# Minibinder variants against a Bacteroidota nucleotidyl transferase domain protein

The target is a polymerase nucleotidyl transferase domain-containing protein from Bacteroidota, and the sequence used here may be a single domain of it.

Target sequence: MKIKDSIHAKLIDFTTLCKLYNVKNLYAFGSSTTDHFDEDLSDIDLLIEIDENDPLERGEKLLAIWDKLEEFFQIKVDLLTQSSLKNPILRKNIDATKILIYDGKRQKVSL

Starting minibinder, 92 residues: MREERIKAIKEFGVKMSGNEDFREKLDEHEEILEEVDSLSSDSPEEYLNVANKVIELVPSMPLNEKDREAIKEFYAFRRKLIREVAELRGLQ

This is the structural model for those sequences.
Amino acid sequence: MKIKDSIHAKLIDFTTLCKLYNVKNLYAFGSSTTDHFDEDLSDIDLLIEIDENDPLERGEKLLAIWDKLEEFFQIKVDLLTQSSLKNPILRKNIDATKILIYDGKRQKVSL
Amino acid sequence: MREERIKAIKEFGVKMSGNEDFREKLDEHEEILEEVDSLSSDSPEEYLNVANKVIELVPSMPLNEKDREAIKEFYAFRRKLIREVAELRGLQ
Repeated sequence: MKIKDSIHAKLIDFTTLCKLYNVKNLYAFGSSTTDHFDEDLSDIDLLIEIDENDPLERGEKLLAIWDKLEEFFQIKVDLLTQSSLKNPILRKNIDATKILIYDGKRQKVSL
Repeated sequence: MREERIKAIKEFGVKMSGNEDFREKLDEHEEILEEVDSLSSDSPEEYLNVANKVIELVPSMPLNEKDREAIKEFYAFRRKLIREVAELRGLQ
């Protein structure tokens, strides 16, 4: 899995990034979680939850970490939040296939 | 300055005008447009209140690159207003 290899090559940097932005949970989903991932054709699909109670501050952090994640992976990232999932079929499929990357309670990568 | 602040708010609206979710929410909150047109104070607090309302209309995800850049610029404008309000109140 390309995304796992990228994270582990720079594990401390990735963990520090997630800590800096108070990431509560970060998940990968879709084709980015498979051995069939094609970085030339596909975006990395991530689902994020940021531990920030002020919605305006949370939105600012979301945009900033989105840039940092694209910098880290050098691939376009489709970054979603649970509240952005309005299609119930899509939401169900994501929930069934998502893989935890970062656990904010433990402050460590879970892959 | 009043003129620069009004320009920043209106420019954000123009940059986001191609986003259907933003337009739909703005249509539901037309009073915000009236508030922007009535801004006349030198106090940054009035503009911060309007900026906060405008940001609440911003759609979640997904965002295209143009919208992402526009929203980041508007957050920077809001941060400047927050600093100016704090200075006016003697909080810095």

The site on the target is mostly helical. It includes nonpolar residues (Pro55, Leu56, Leu62, Leu63, Trp66) and charged ones (Arg58, Glu60, Asp67, Glu70), with Lys76, a short strand, Ser83 and Ser84 alongside. All structures and binding outcomes described here come from computation, not measurement. Each design is compared with its parent, the highest-ranked variant up to that point.

## Binder helix 5 and the residues leading into it

Design 1 changes Lys72 to Asn and Arg79 to Pro, both in binder helix 5. Its parent, the starting design, cannot be placed reliably on the target, so neither residue has assignable contacts. Predicted affinity falls, and the placement stays uncertain. Proline may disrupt the helix, but its effect cannot be separated from that of losing two positive charges.

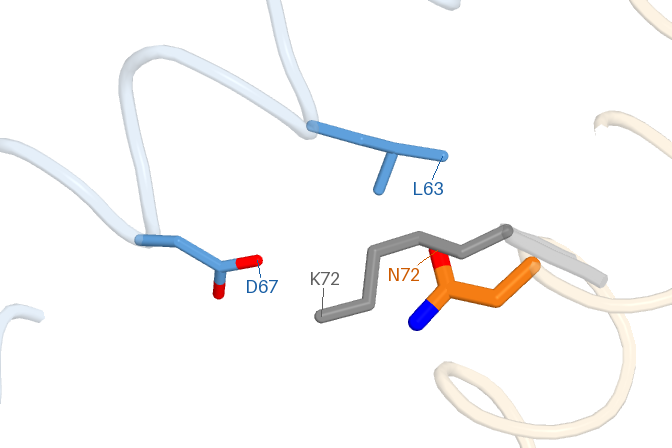
Binder Lys72 to Asn, with the old side chain in gray, the new one in orange, and target Leu63 and Asp67 in blue. Dashes in these pictures mark polar contacts in a single prediction; a bond that most other predictions lack is treated as absent in the text.

Design 2 makes a single substitution in the same helix, Tyr75 to Ser, again with no known contacts to start from. Predicted affinity is lower. The variant has no dependable pose either, so it is only an inference that serine offers too little surface to replace the aromatic ring.

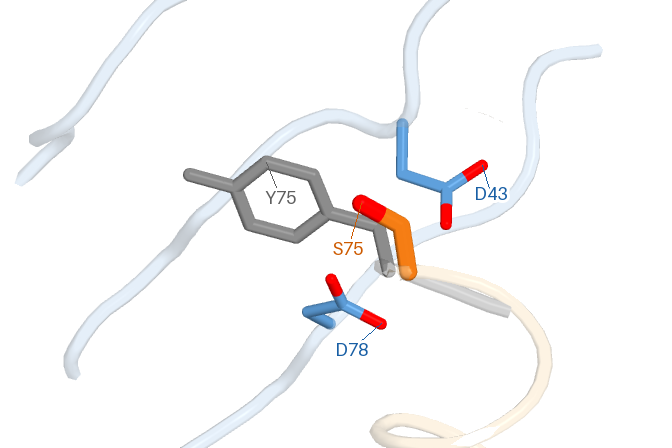
Binder Tyr75 to Ser, shown with target Asp43 and Asp78.

Design 3 introduces two aromatic residues into the binder: Met61 to Trp in the loop before helix 5, and Arg68 to Phe in the helix itself. Predicted affinity falls relative to the starting design. Neither version docks convincingly, so contacts cannot explain the result.

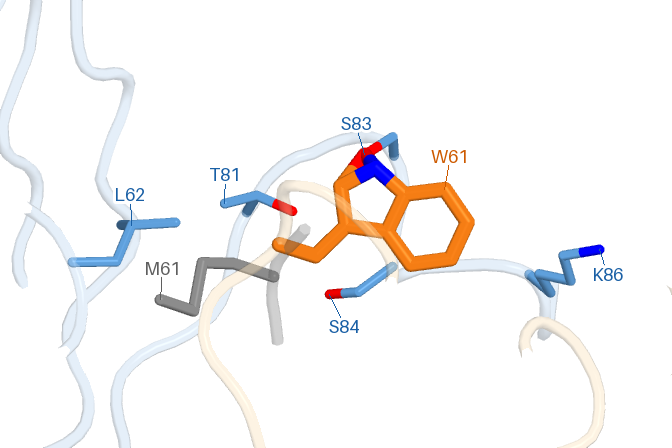
Binder Met61 to Trp, shown with target Leu62, Thr81, Ser83, Ser84 and Lys86.

In design 4, the binder loop takes Met61 to Tyr and Leu63 to Glu, both at positions with no defined partners in the parent. The result is a lower predicted affinity, still without a settled binding mode. Trading a hydrophobic leucine for a charge could be costly, though the tyrosine may also contribute.

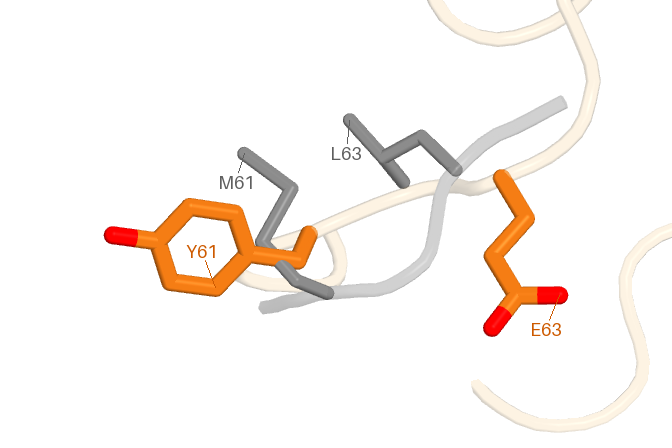
Binder Met61 to Tyr and Leu63 to Glu, with no target residue near enough to draw.

Design 5 changes Pro59 to Val at the end of binder helix 4, where the proline likewise has no assignable contacts. Predicted affinity rises sharply. The binder now takes a well-defined position, with Val59 resting against target Pro55. Valine restores the backbone NH that proline lacks and supplies a compact nonpolar side chain, so it may both settle the helix end and fit the target's ring. This design becomes the parent.

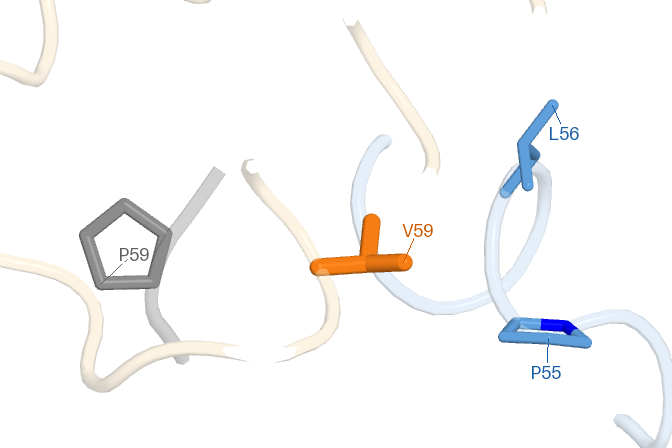
Binder Pro59 to Val, shown with target Pro55 and Leu56.

## The face opposite target Leu63

Design 6 combines Glu65 to Ile with Tyr75 to Lys in binder helix 5. In the parent, Glu65 forms a salt bridge with target Lys76 while lying near the similarly charged target Glu70. Tyr75 lies across target Leu56, Gly59, Glu60 and Leu63 and hydrogen bonds to the Leu56 backbone. Predicted affinity is far lower, and the defined pose is lost. A flexible, charged lysine is probably a poor substitute for a flat ring over the space that glycine leaves, but the removal of Glu65 may matter as well.

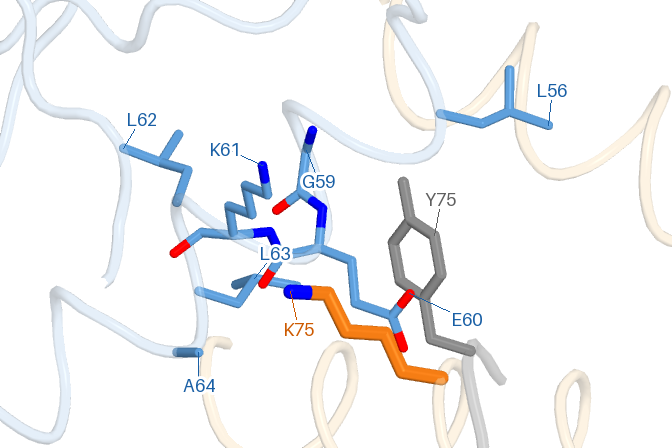
Binder Tyr75 to Lys, shown with target Leu56 and the stretch from Gly59 to Ala64.

Design 7 changes binder Ile71 to Tyr, at a helix 5 position that contacts target Leu63. A large fall in predicted affinity follows, and the binder can no longer be placed with confidence. The likely reason is that a long, polar-tipped ring does not fit a space suited to an aliphatic side chain.

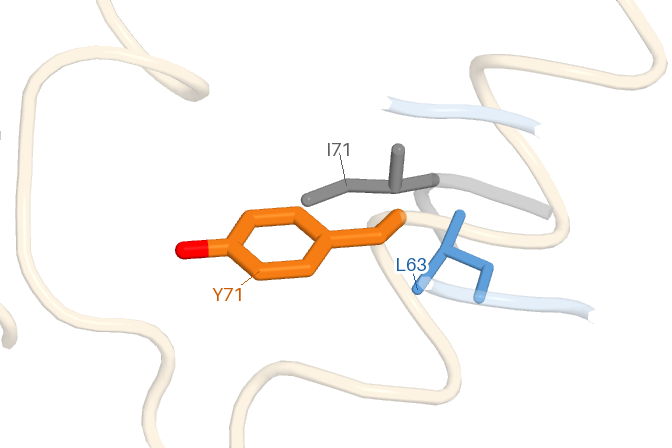
Binder Ile71 to Tyr, shown with target Leu63.

## Binder helix 4 and the connecting loop

Design 8 changes Pro62 to Tyr in the binder loop, where the proline sits against target Ser84 and Lys86. Predicted affinity falls steeply, leaving no reliable pose. Proline restricts the backbone and may hold the loop in a shape that meets the target. Tyrosine would relax that restraint while adding considerable bulk.

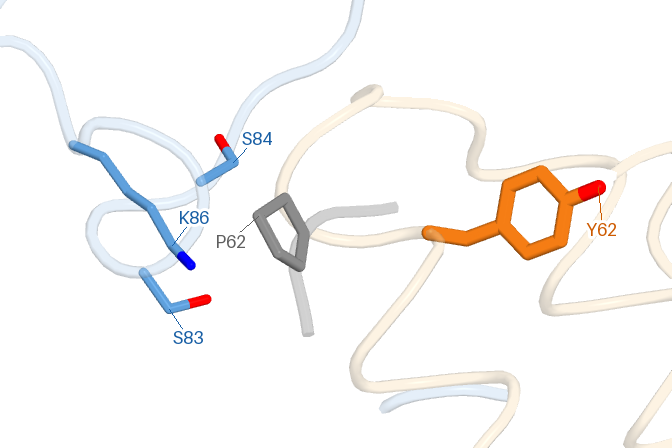
Binder Pro62 to Tyr, shown with target Ser83, Ser84 and Lys86.

Design 9 carries Ser43 to Ala and Ser60 to Asp, in separate binder loops. Neither serine has a consistent contact with the target. Predicted affinity is higher. Asp60 forms a salt bridge with target Arg58 and lies against target Ser83, to which it also hydrogen bonds, whereas Ala43 finds no steady partner. Elsewhere, binder Glu56 gains contact with target Pro55, binder Leu63 leaves target Leu62, and binder Arg78 loses a salt bridge with target Glu57. The aspartate is the more plausible source of the gain, although this design does not isolate it. Both substitutions pass into the new parent.

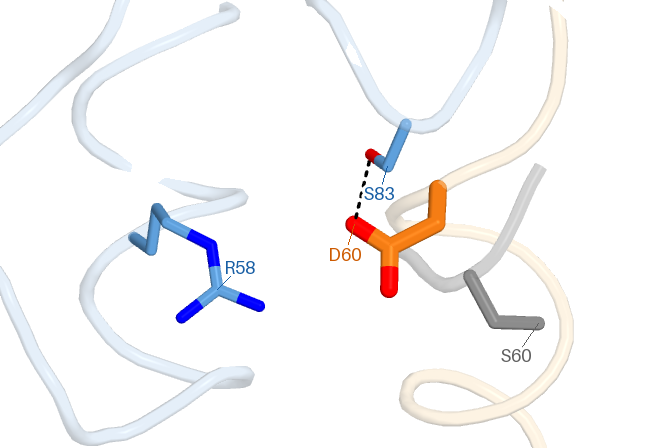
Binder Ser60 to Asp, shown with target Arg58 and Ser83.

Design 10 makes two conservative substitutions in binder helix 4, Ile55 to Val and Glu56 to Gln. The isoleucine touches target Leu56, and the glutamate touches target Pro55 and Leu56. Predicted affinity is much lower. Val55 keeps its contact, but Gln56 only grazes its two partners. Binder Tyr75 loses its packing and hydrogen bond with target Leu56, and binder Lys72 parts from target Leu63. Binder Leu63 regains target Leu62 and binder Arg78 pairs with target Glu60, evidently without making up the difference. Small changes in helix 4 seem to alter how helix 5 sits, and either substitution could be responsible.

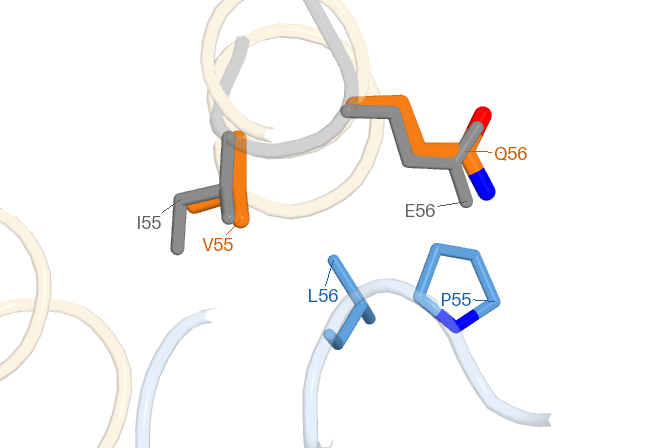
Binder Ile55 to Val and Glu56 to Gln, shown with target Pro55 and Leu56.

Design 11 changes binder Asp60 to Leu, replacing the partner of target Arg58 and Ser83 with a nonpolar residue of similar shape. Predicted affinity falls a long way. Leu60 makes no lasting contact, and three other interactions disappear: binder Glu56 with target Pro55, binder Tyr75 with the target Glu60 backbone, and binder Arg78 with target Leu56. Binder Pro62 and Arg78 instead reach target Lys86 and Glu57, respectively. As a single substitution, this supports the idea that the carboxylate anchors the loop to a polar part of the site.

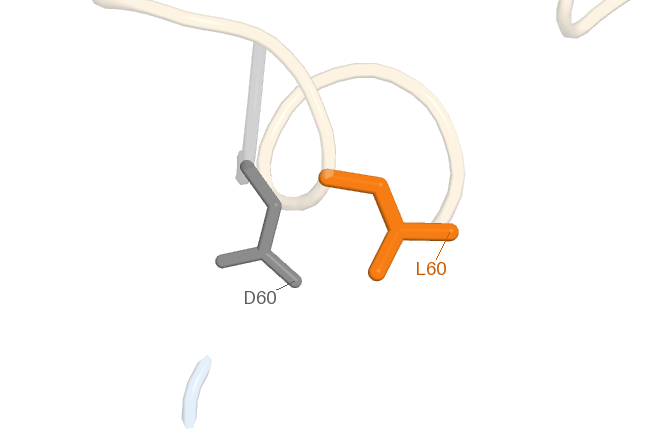
Binder Asp60 to Leu, with no target residue near enough to draw.

## The region around target Trp66, Asp67 and Glu70

Design 12 pairs Arg68 to Lys with Ile71 to Leu in binder helix 5. Arg68 lies along target Leu63 and Trp66 and forms salt bridges with target Asp67 and Glu70, while Ile71 contacts target Leu63. Predicted affinity is far higher. Both new residues keep the same partners. Binder Glu65 now rests against target Lys76, and binder Glu69 comes close to the like charge of target Asp67. These contacts do not readily explain so large a gain. One or both new side chains may simply fit better around target Leu63. The design becomes the parent, with both substitutions retained.

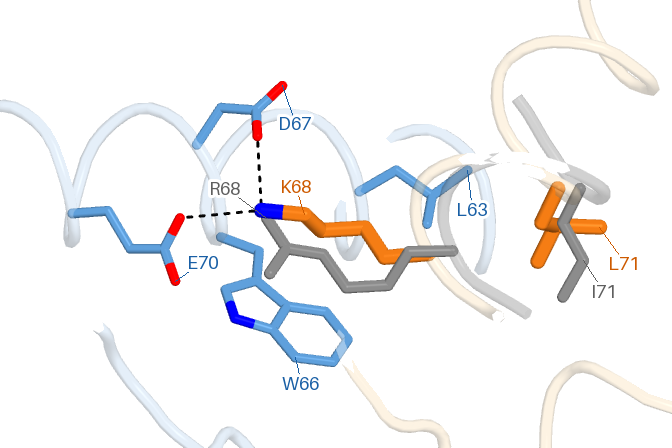
Binder Arg68 to Lys and Ile71 to Leu, shown with target Leu63, Trp66, Asp67 and Glu70.

Design 13 changes binder Lys68 to Asp and Arg78 to Asn. The lysine spans target Leu63, Trp66, Asp67 and Glu70, and the arginine leans on target Leu56. Predicted affinity falls sharply, and the pose becomes uncertain. An aspartate at position 68 would face two acidic residues and lack the long carbon chain that covers the tryptophan. That is a likely cause, though shortening residue 78 may add to the loss.

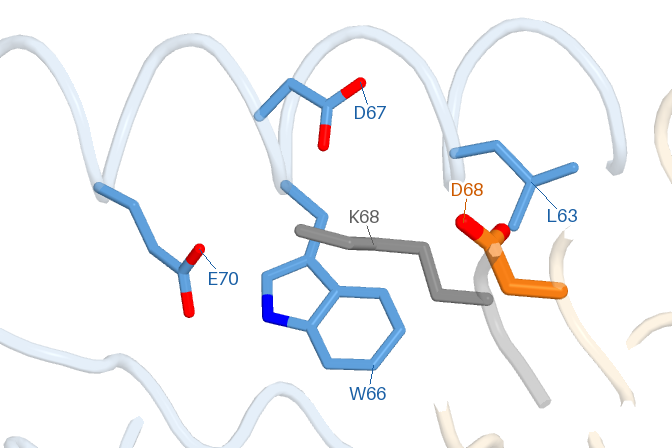
Binder Lys68 to Asp, shown with target Leu63, Trp66, Asp67 and Glu70.

In design 14, the only substitution is binder Glu65 to Met. The glutamate touches target Lys76 and sits near the negative charge of target Glu70. Predicted affinity is much lower, with no dependable placement on the target. Any relief from repulsion appears to be outweighed by what the glutamate provides, perhaps attraction to Lys76 or stabilization of the start of helix 5, where acidic residues are generally favorable.

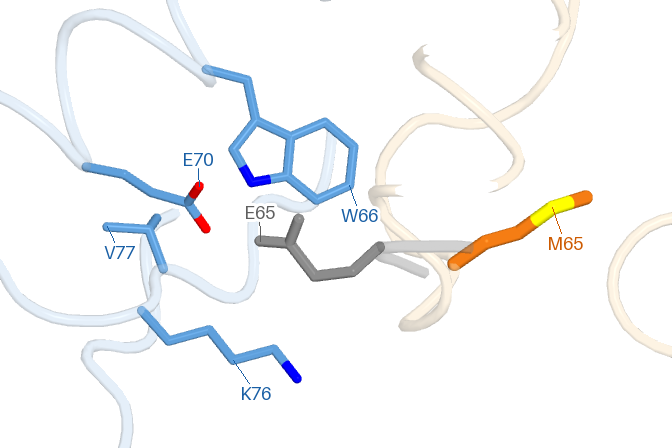
Binder Glu65 to Met, shown with target Trp66, Glu70, Lys76 and Val77.

## The edge around target Ser83 and Ser84

Design 15 combines binder Pro62 to Ser with Glu69 to Arg. The proline contacts target Ser84, and the glutamate lies near target Asp67. Predicted affinity falls heavily, and the binder has no clear docking position. Arginine might be expected to complement Asp67, so a loosened loop is the more tempting explanation. It agrees with design 8, but the two substitutions are not separated here.

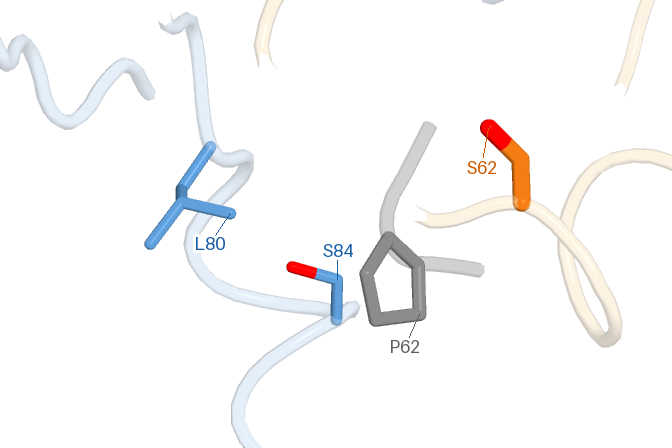
Binder Pro62 to Ser, shown with target Leu80 and Ser84.

Design 16 changes Met61 to Ser, at a binder loop position that only brushes target Ser84. Predicted affinity is essentially unchanged. Serine makes the same marginal contact, which suggests that the methionine side chain adds little to the interface. The parent is kept, with Met61.

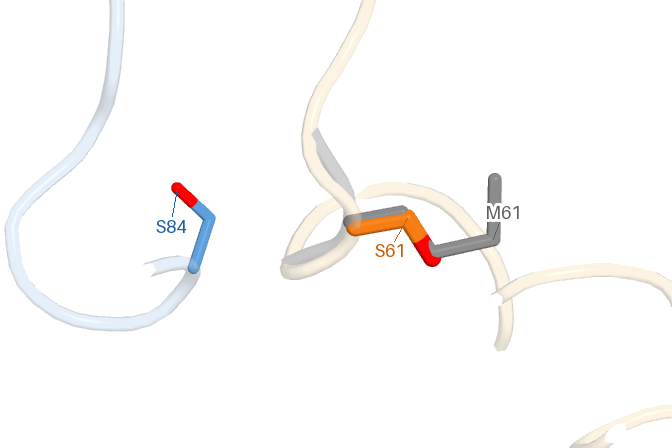
Binder Met61 to Ser, shown with target Ser84.

Design 17 changes binder Val59 to Ala and Asp60 to Gly. The valine sits against target Pro55, and the aspartate engages target Arg58 and Ser83. Predicted affinity is far lower. Ala59 scarcely reaches Pro55. Gly60 hydrogen bonds through its backbone to target Ser83 and the Ser84 backbone, but the salt bridge is gone. Binder Glu56 and Glu65 also lose touch with target Pro55 and Lys76, respectively. The backbone bonds apparently cannot make up for trimming both side chains.

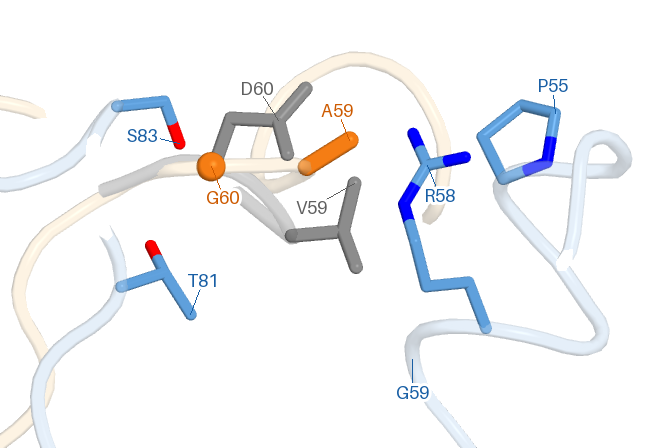
Binder Val59 to Ala and Asp60 to Gly, shown with target Pro55, Arg58, Gly59, Thr81 and Ser83.

## The interface as a whole

Design 12 is the best of the series, with a confidently modelled interface and a predicted affinity far above that of the start. It carries Ser43 to Ala, Pro59 to Val, Ser60 to Asp, Arg68 to Lys and Ile71 to Leu.

Final sequence: MREERIKAIKEFGVKMSGNEDFREKLDEHEEILEEVDSLSSDAPEEYLNVANKVIELVVDMPLNEKDKEALKEFYAFRRKLIREVAELRGLQ

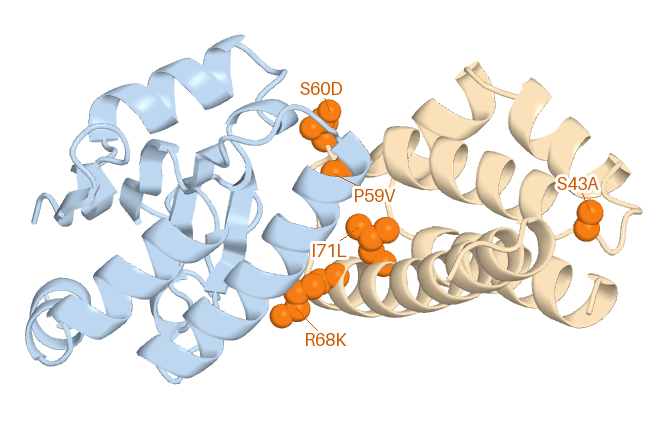
The final complex, with the target in pale blue, the binder in pale orange, and side chains that differ from the start as orange spheres.

The predictions favor a binder that covers the target's nonpolar helical surface and pairs with the charges around it. On binder helix 4, Asn52, Ile55 and Glu56 gather around target Leu56, and position 59 is best served by a compact hydrophobic residue, valine, against target Pro55. In the binder loop, the preference is for aspartate at 60, facing target Arg58 and Ser83, and proline at 62, with binder Leu63 meeting target Trp66. Position 61 tolerates serine.

On binder helix 5, the favored arrangement has glutamate at 65, a long positive side chain at 68, an aliphatic one at 71 and tyrosine at 75, with Lys68 and Leu71 the best pairing tried. Binder Lys72 and Arg79 add salt bridges to target Asp67 and Glu60, respectively. The predictions argue most directly against tyrosine at 62 or 71, nonpolar replacements for the acids at 60 and 65, and loss of the ring at 75. On the less specific evidence of paired substitutions, they also disfavor a negative charge at 68, proline within helix 5, and smaller hydrophobic side chains at 55 and 59.